Biochemist: The target is a DUF86 domain-containing protein: MYSQRAMGRVEIIRKKIEFINNIVDEKGSVTEALEDEQNARAAILMHLTVIAEQFDKLLHSGELDILSNFEKEDIKGSYELRNFIAHDYEGIDFYIVEEVINERLPIIYNGAIEALK

The starting design is a 72-residue minibinder: MSARFFWLLFRLRFKMRKPARNKDISFEEFLEKAREVALSESDDDDDELIRFLRSPEFVRKMEEAFKRQRAR

In silico complex, binder last:
């Protein structure tokens, strides 16, 4: 169906979203997880960065077939968030990151699940 | 809300995070400035975009951002 490399990258996306969900469950809520700047926040932000980098690698390797399981705007938006994390960390409003986790991550997760069937 | 408009609001709220100078403007001025930024970044006058920028949902999200900025 898809190449082994493309499948592996989407597997990483799925896994990182599950890690974020587990951290949120452990802390009790997205808000509480993002308030823990020492541990949970850092882990969540790193997972978000890795997700965005998988999308970027899929895009630049021309794996457009597997990427059709995701909204174009989520692919671009995830990388925009990654850039804020990498280059403007002190300017991040974590309320906005919470919205990404609540509103977009479940949709991206479903796309990853569909791609891997 | 569509992925298009979710990420538009994401970008706008980041760009509208001006320092203390923004504390001197009204919400109506803040809202119009946000609309100007959104339209300037669009290649075309899109009817769907224009309707969203005037929608109650857009206004509520920008009001939340305005209030959070001023609470800092």
């Amino acid at each position: 169906m898809y190449s082994q490399r493309a499948m592996g990258r989407v597997e990483i996306i799925r896994k990182k979203i599950e890690f974020i969900n587990n951290i949120v469950d452990e802390k009790g809520s997205v808000t509480e997880a993002l308030e823990d700047e020492q541990n949970a926040r850092a882990a969540i932000l790193m997972h978000l960065t890795v997700i965005a980098e998988q999308f970027d690698k899929l895009l630049h390797s021309g794996e457009l077939d597997i990427l059709s399981n995701f909204e174009k705007e989520d692919i671009k938006g995830s990388y925009e968030l990654r850039n804020f994390i990498a280059h403007d960390y002190e300017g991040i409003d974590f309320y906005i990151v919470e919205e990404v986790i609540n509103e977009r991550l479940p949709i991206i997760y479903n796309g990853a699940i569909e791609a891997l069937k | 809300m569509s992925a298009r408009f979710f990420w538009l609001l994401f970008r706008l709220r980041f760009k509208m995070r001006k320092p203390a100078r923004n504390k001197d403007i009204s919400f109506e001025e803040f809202l119009e400035k946000a609309r100007e930024v959104a339209l300037s970044e669009s290649d075309d006058d899109d009817d769907e975009l224009i309707r969203f920028l005037r929608s109650p949902e857009f206004v509520r999200k920008m009001e939340e951002a305005f209030k959070r900025q001023r609470a800092r």

How does it sit on the target?

Structural biologist: Every structure and binding effect here is computed, with no experimental measurement involved. The binder's first helix lays Phe6, Trp7, Phe10 and Phe14 along a hydrophobic patch formed by the target's Leu81, Phe84, Ile96 and Val100. Around it, binder Arg11, Arg13 and Arg17 form salt bridges with target Glu80, Glu99 and Asp88, respectively. From the binder's fourth helix, Lys61 reaches target Glu99 and Arg68 reaches target Asp93.

Biochemist: How do A3V, F6N and F14S together change binding?

Structural biologist: They sharply erode predicted binding, and no reliable pose emerges. In the parent, Ala3 touches target Glu71, Phe6 lies against target Val100 and its charged neighbours, and Phe14 meets target Phe84 and Asp88. Trading both rings for small polar groups probably removes hydrophobic packing, though no single edit can be blamed.

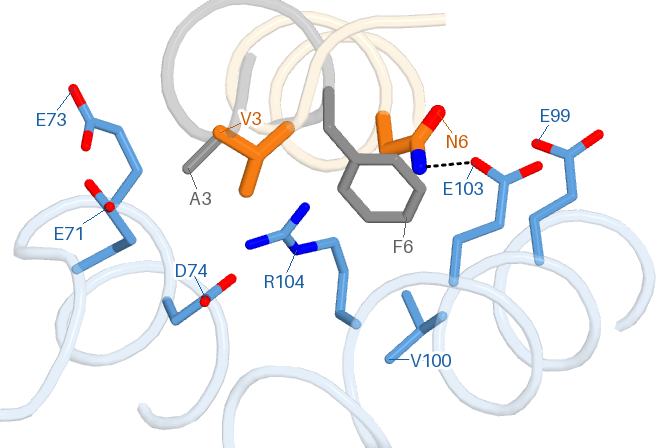
F6N and A3V near target Glu71, Glu99, Val100, Glu103 and Arg104, with old side chains gray, new ones orange and target residues blue. The close-ups each come from a single predicted structure, whose polar contacts are dashed; the description keeps to bonds found in a majority of the models.

Biochemist: Should R4N be avoided?

Structural biologist: Yes, predicted binding drops steeply. The parent's Arg4 rests against target Glu73, whereas the asparagine version has no dependable placement. A long, positive side chain may suit this acidic edge, although no salt bridge is modelled there.

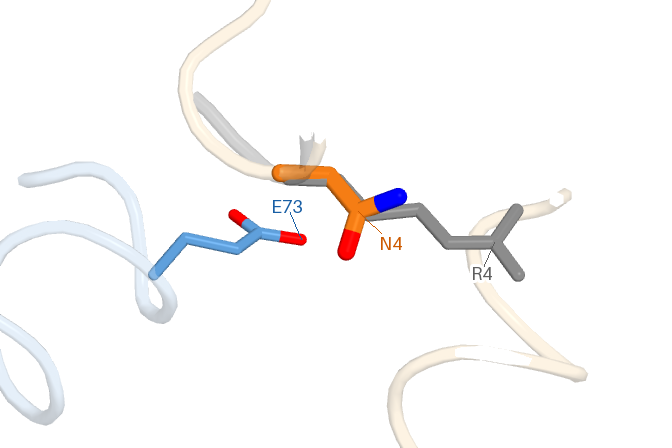
R4N beside target Glu73.

Biochemist: So if I introduce R4H, does binding go down?

Structural biologist: Yes, it is predicted to fall a long way, again with uncertain docking. Like asparagine, histidine is shorter than arginine and mostly uncharged, so both results fit a need for reach or charge near target Glu73.

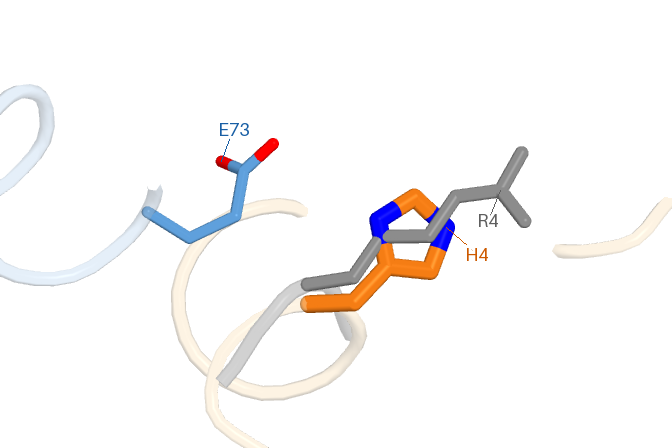
R4H beside target Glu73.

Biochemist: Quick sanity check on W7F: gain, loss, or wash?

Structural biologist: A large predicted loss, with no trustworthy pose. The parent's Trp7 packs against target Glu73, Asp74, Gly77, Val100 and Arg104, and hydrogen-bonds to Asp74 and the Glu73 backbone. Phenylalanine is smaller and lacks the indole NH, so it probably sacrifices both fit and hydrogen bonding.

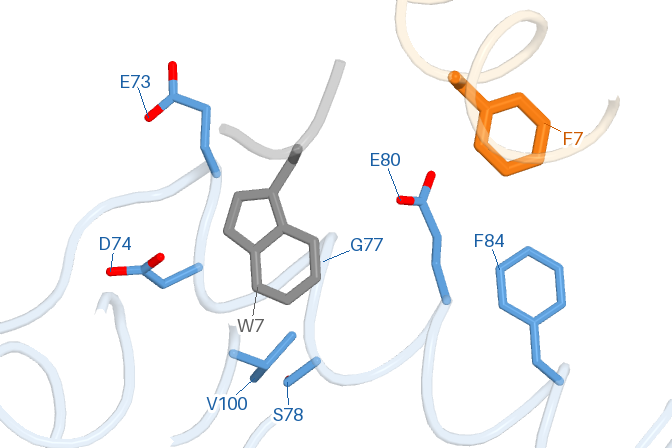
W7F laid onto the parent's pose, near target Glu73, Asp74, Gly77 and Val100.

Biochemist: Does the binder bind the target better with F10Y?

Structural biologist: No, it is predicted to bind far worse and cannot be placed with confidence. The parent's Phe10 sits among target Leu81, Phe84, Ile96 and Val100. An added hydroxyl could crowd that greasy pocket or be buried without a polar partner.

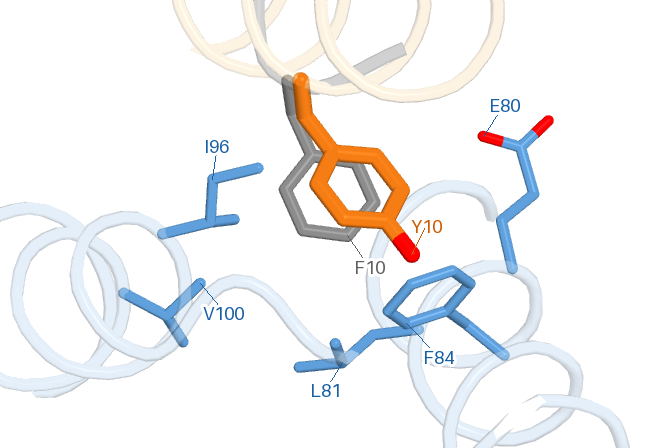
F10Y among target Leu81, Phe84, Ile96 and Val100.

Biochemist: What do A3S, R4H and F6W do to binding?

Structural biologist: They cut predicted binding severely and leave the pose unresolved. The parent's contacts with target Glu71, Glu73 and the Val100 region are all in play. R4H is very damaging alone, so this says little about serine at 3 or the larger ring at 6.

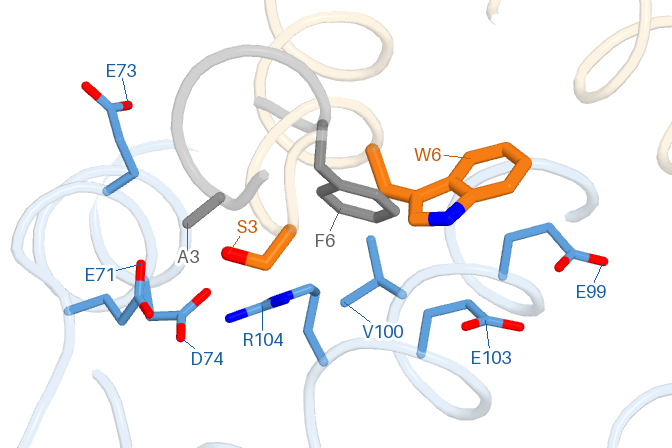
F6W and A3S near target Glu71, Glu99, Val100, Glu103 and Arg104.

Biochemist: Is F6Q one to avoid?

Structural biologist: Yes, predicted binding drops. Phe6 covers target Glu99, Val100, Glu103 and Arg104, while glutamine touches only Arg104, hydrogen-bonding to it. Binder Trp7 also loses its bond to the target's Glu73 backbone. The new polar contact apparently cannot repay the lost packing.

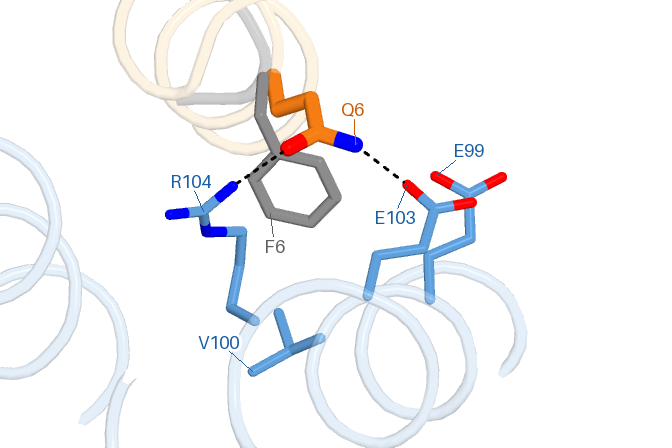
F6Q beside target Glu99, Val100, Glu103 and Arg104.

Biochemist: If I introduce R17K, does binding fall?

Structural biologist: Yes, heavily, in the prediction. Arg17 forms a salt bridge with target Asp88 and hydrogen-bonds to the target's Gly91 backbone. Lysine merely grazes target Gly91 and Asp93, and binder Arg68 loses its bridge to Asp93. Charge alone seems insufficient: arginine's broad guanidinium group can engage several acceptors at once.

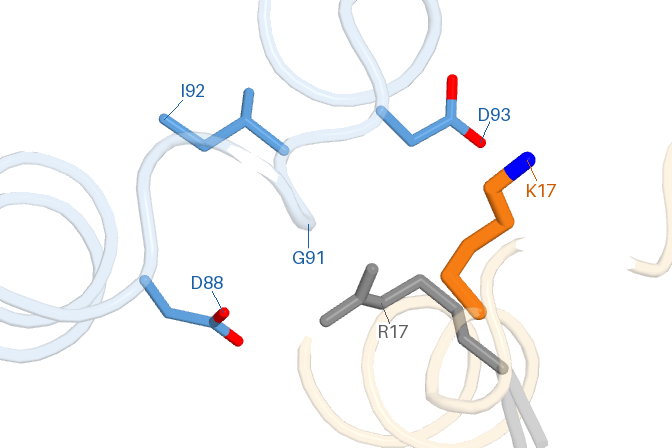
R17K near target Asp88, Gly91 and Asp93.

Biochemist: R11L, R17Y and R68A together: gain, loss, or wash?

Structural biologist: A major predicted loss, without a credible docking. In the parent, these arginines pair with target Glu80, Asp88 and Asp93, respectively. Removing so much positive charge against an acidic surface is a plausible cause, but their shares cannot be separated.

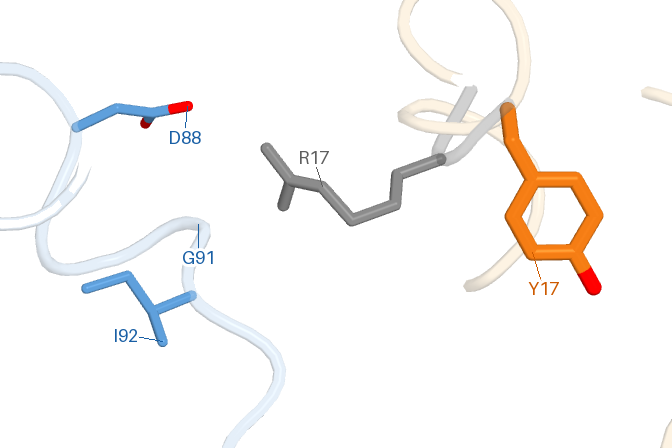
R17Y laid onto the parent's pose, near target Asp88, Gly91 and Ile92.

Biochemist: Is binding better with A3L, R11Q and E64D?

Structural biologist: No, it is expected to be much worse, and the placement is unreliable. Leucine adds bulk where Ala3 meets target Glu71, glutamine cannot reproduce Arg11's salt bridge to target Glu80, and aspartate retains Glu64's negative charge, which lies near target Glu99 in the parent. Any of these could contribute.

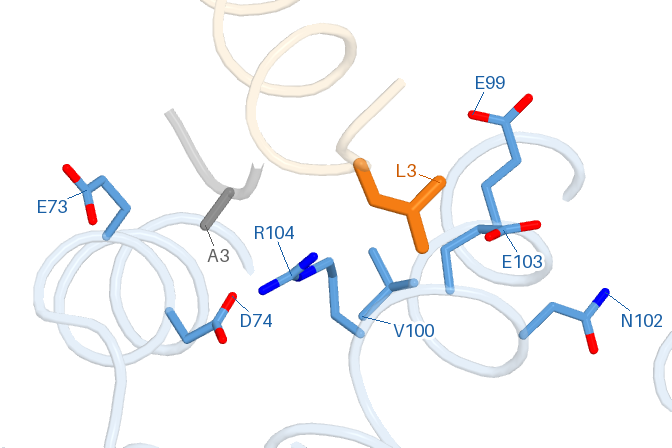
A3L laid onto the parent's pose, near target Glu73, Asp74, Glu103 and Arg104.

Biochemist: How does R11Y change binding?

Structural biologist: It greatly weakens predicted binding, leaving no convincing pose. The parent's Arg11 is close to the like-charged target Lys76, but packs and pairs with target Glu80. That attraction seems to outweigh the repulsion, since every candidate with an uncharged residue here fares badly.

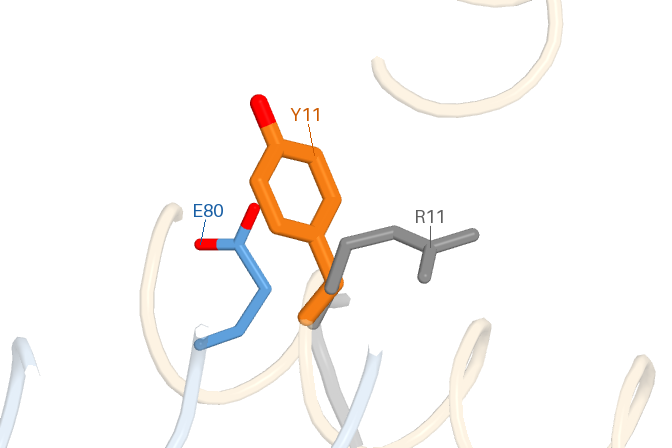
R11Y beside target Glu80.

Biochemist: Should the combination of M1I, F6Y and R17M be avoided?

Structural biologist: Yes, predicted binding is far weaker. Met1 only brushes target Arg104, and isoleucine makes no lasting contact. Tyr6 keeps phenylalanine's packing and adds hydrogen bonds to the backbone of target Glu99 and Val100. Met17 still touches target Gly91 but loses both the hydrogen bond there and the bridge to target Asp88. That echoes R17K, though the edits aren't separated here.

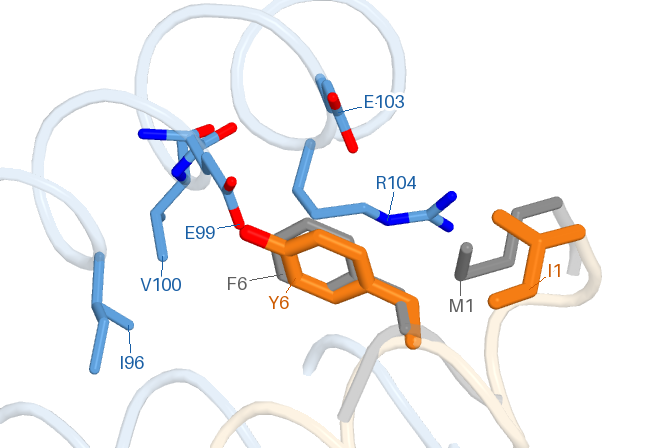
F6Y and M1I near target Glu99, Val100, Glu103 and Arg104.

Biochemist: So with F10I, does binding go down?

Structural biologist: No, it holds about steady in the prediction, and the parent stays. Isoleucine keeps the contact with target Ile96 but gives up target Leu81, Phe84 and Val100. The contacts don't explain why that costs so little. Taken with F10Y, it suggests the pocket tolerates a smaller nonpolar group more readily than an added hydroxyl.

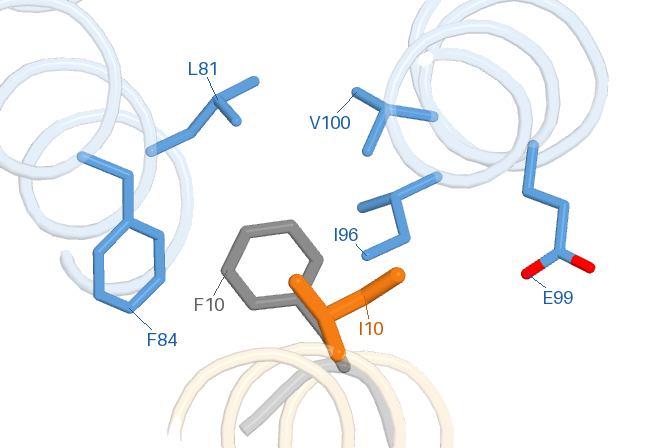
F10I among target Leu81, Phe84, Ile96 and Val100.

Biochemist: Quick check on F6Y alone: gain, loss, or wash?

Structural biologist: A large predicted loss. This time tyrosine yields no settled pose, so the hydrogen bonds it makes in the combination are doubtful assets. The site around target Val100 seems to prefer Phe6's plain ring to the larger or more polar alternatives tried.

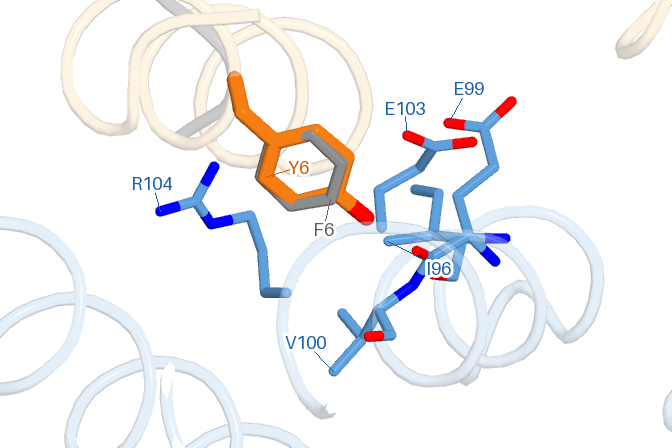
F6Y beside target Glu99, Val100, Glu103 and Arg104.

Biochemist: Does the binder do better with R13M, R51A and R70Q?

Structural biologist: No, predicted binding is about the same, so these aren't kept. Met13 preserves Arg13's packing on target Ile96 but loses its salt bridge to target Glu99. Binder positions 51 and 70 make no stable target contact either way. The bridge may be dispensable, perhaps because binder Lys61 also pairs with Glu99, though the accompanying edits could mask a cost.

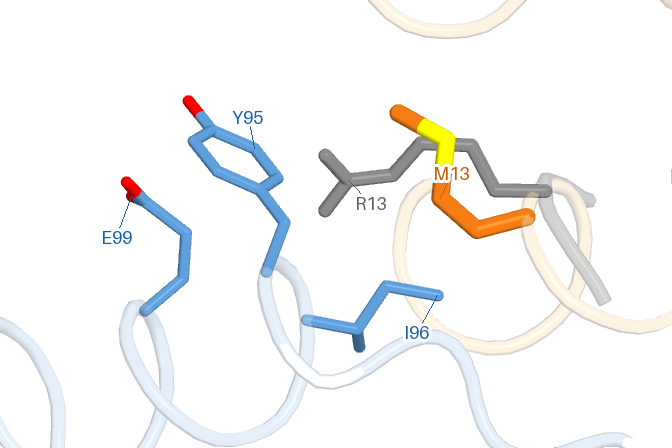
R13M near target Tyr95, Ile96 and Glu99.

Biochemist: How does D43G change binding?

Structural biologist: It boosts predicted binding, and this candidate becomes the parent. Neither residue has a persistent target contact, so the interface doesn't explain it. Position 43 lies in an aspartate-rich binder loop, where glycine might ease a turn or reduce charge repulsion.

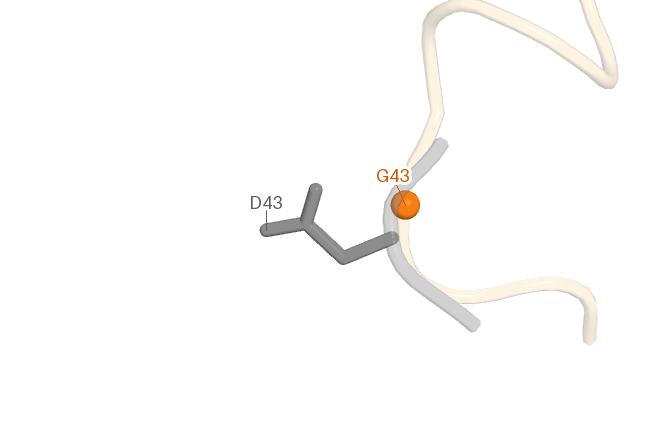
D43G, with no target residue close enough to be drawn.

Biochemist: Should I stay away from V37A?

Structural biologist: Yes, predicted binding falls far below the new parent's, and the docking becomes uncertain. Val37, in the binder's second helix, has no regular contact with the target. The effect is presumably indirect, perhaps through weaker packing within the binder's fold.

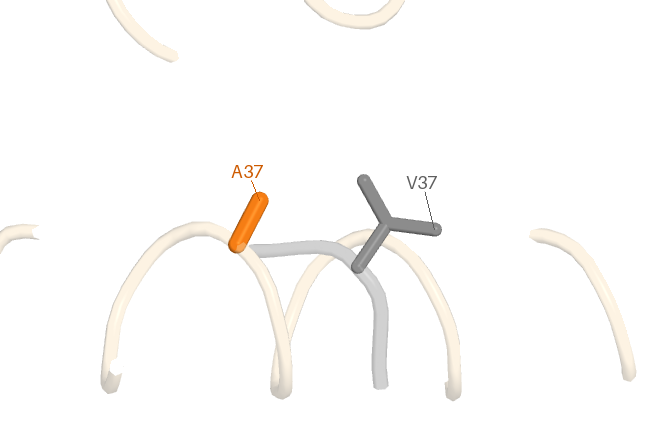
V37A, with no target residue within drawing range.

Biochemist: If I introduce S40E, does binding drop?

Structural biologist: No, it is predicted to stay roughly level, and the edit isn't carried forward. Both side chains, also in the second helix, stay off the target. Elsewhere, binder Glu64 gains packing on target Tyr95 and binder Arg72 bridges to target Asp93, without evident benefit.

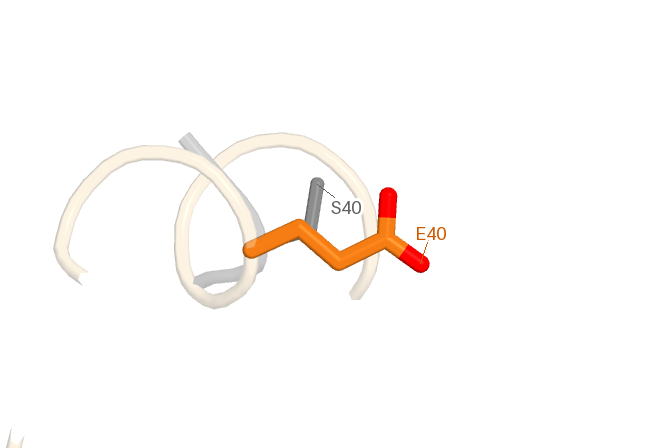
S40E, with no target residue near enough to appear.

Biochemist: And F14I, I25V and F66Y together: gain, loss, or wash?

Structural biologist: A predicted gain, so all are kept. Ile14 retains phenylalanine's contacts with target Phe84 and Asp88 and adds target Ile96. Binder Trp7, Arg13 and Arg17 gain packing on target Leu81, Tyr95 and Asp88, respectively. A compact branched side chain may let the helix seat more snugly. Binder positions 25 and 66 have no sustained target contact before or after, but could act through the fold, so F14I can't take sole credit.

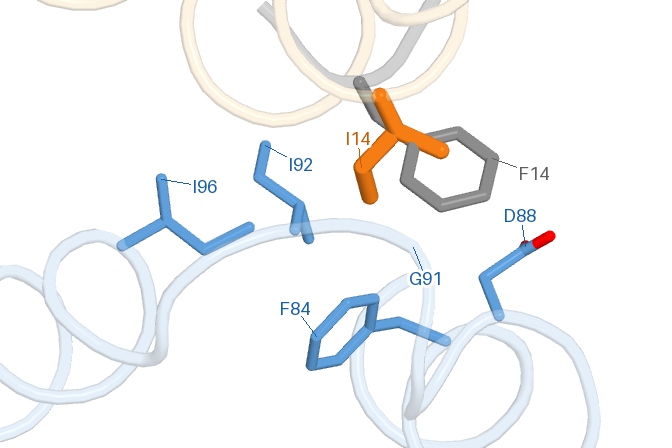
F14I near target Phe84, Asp88 and Ile96.

Biochemist: Which design comes out best overall?

Structural biologist: The one carrying D43G, F14I, I25V and F66Y: MSARFFWLLFRLRIKMRKPARNKDVSFEEFLEKAREVALSESGDDDDELIRFLRSPEFVRKMEEAYKRQRAR

Its predicted binding is far better than the starting design's, and its interface is modelled with confidence. The binder's tail also engages the target, with Gln69 hydrogen-bonding to the Gly91 backbone and Arg72 to the Glu90 backbone while pairing with Asp93.

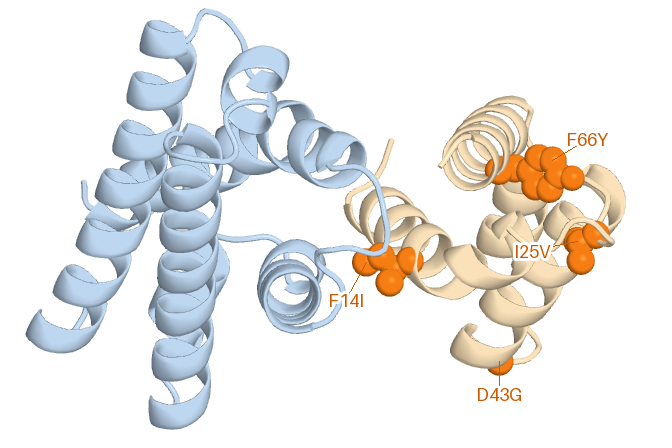
The whole final complex, with the target pale blue, the binder pale orange and side chains that differ from the start as orange spheres.

Biochemist: So what does this target want from a binder?

Structural biologist: The predictions favor a helix with a hydrophobic face bordered by arginines. On the binder, that means phenylalanine at 6 against target Val100, tryptophan at 7 to pack and hydrogen-bond to target Asp74, and nonpolar residues at 10 and 14 against the patch around target Phe84 and Ile96. Phenylalanine or isoleucine serves at 10, and the best design has isoleucine at 14.

They also favor arginine at binder positions 4, 11 and 17, facing target Glu73, Glu80 and Asp88, while position 13 looks more forgiving. Binder Lys61, Arg68 and Arg72 add salt bridges, though none is tested alone. Away from the interface, glycine at 43 and valine at 37 are preferred.

The predictions argue against polar groups at 6 or 10, a smaller ring at 7, and replacing the arginines at 4, 11 or 17, even with lysine in the case of 17.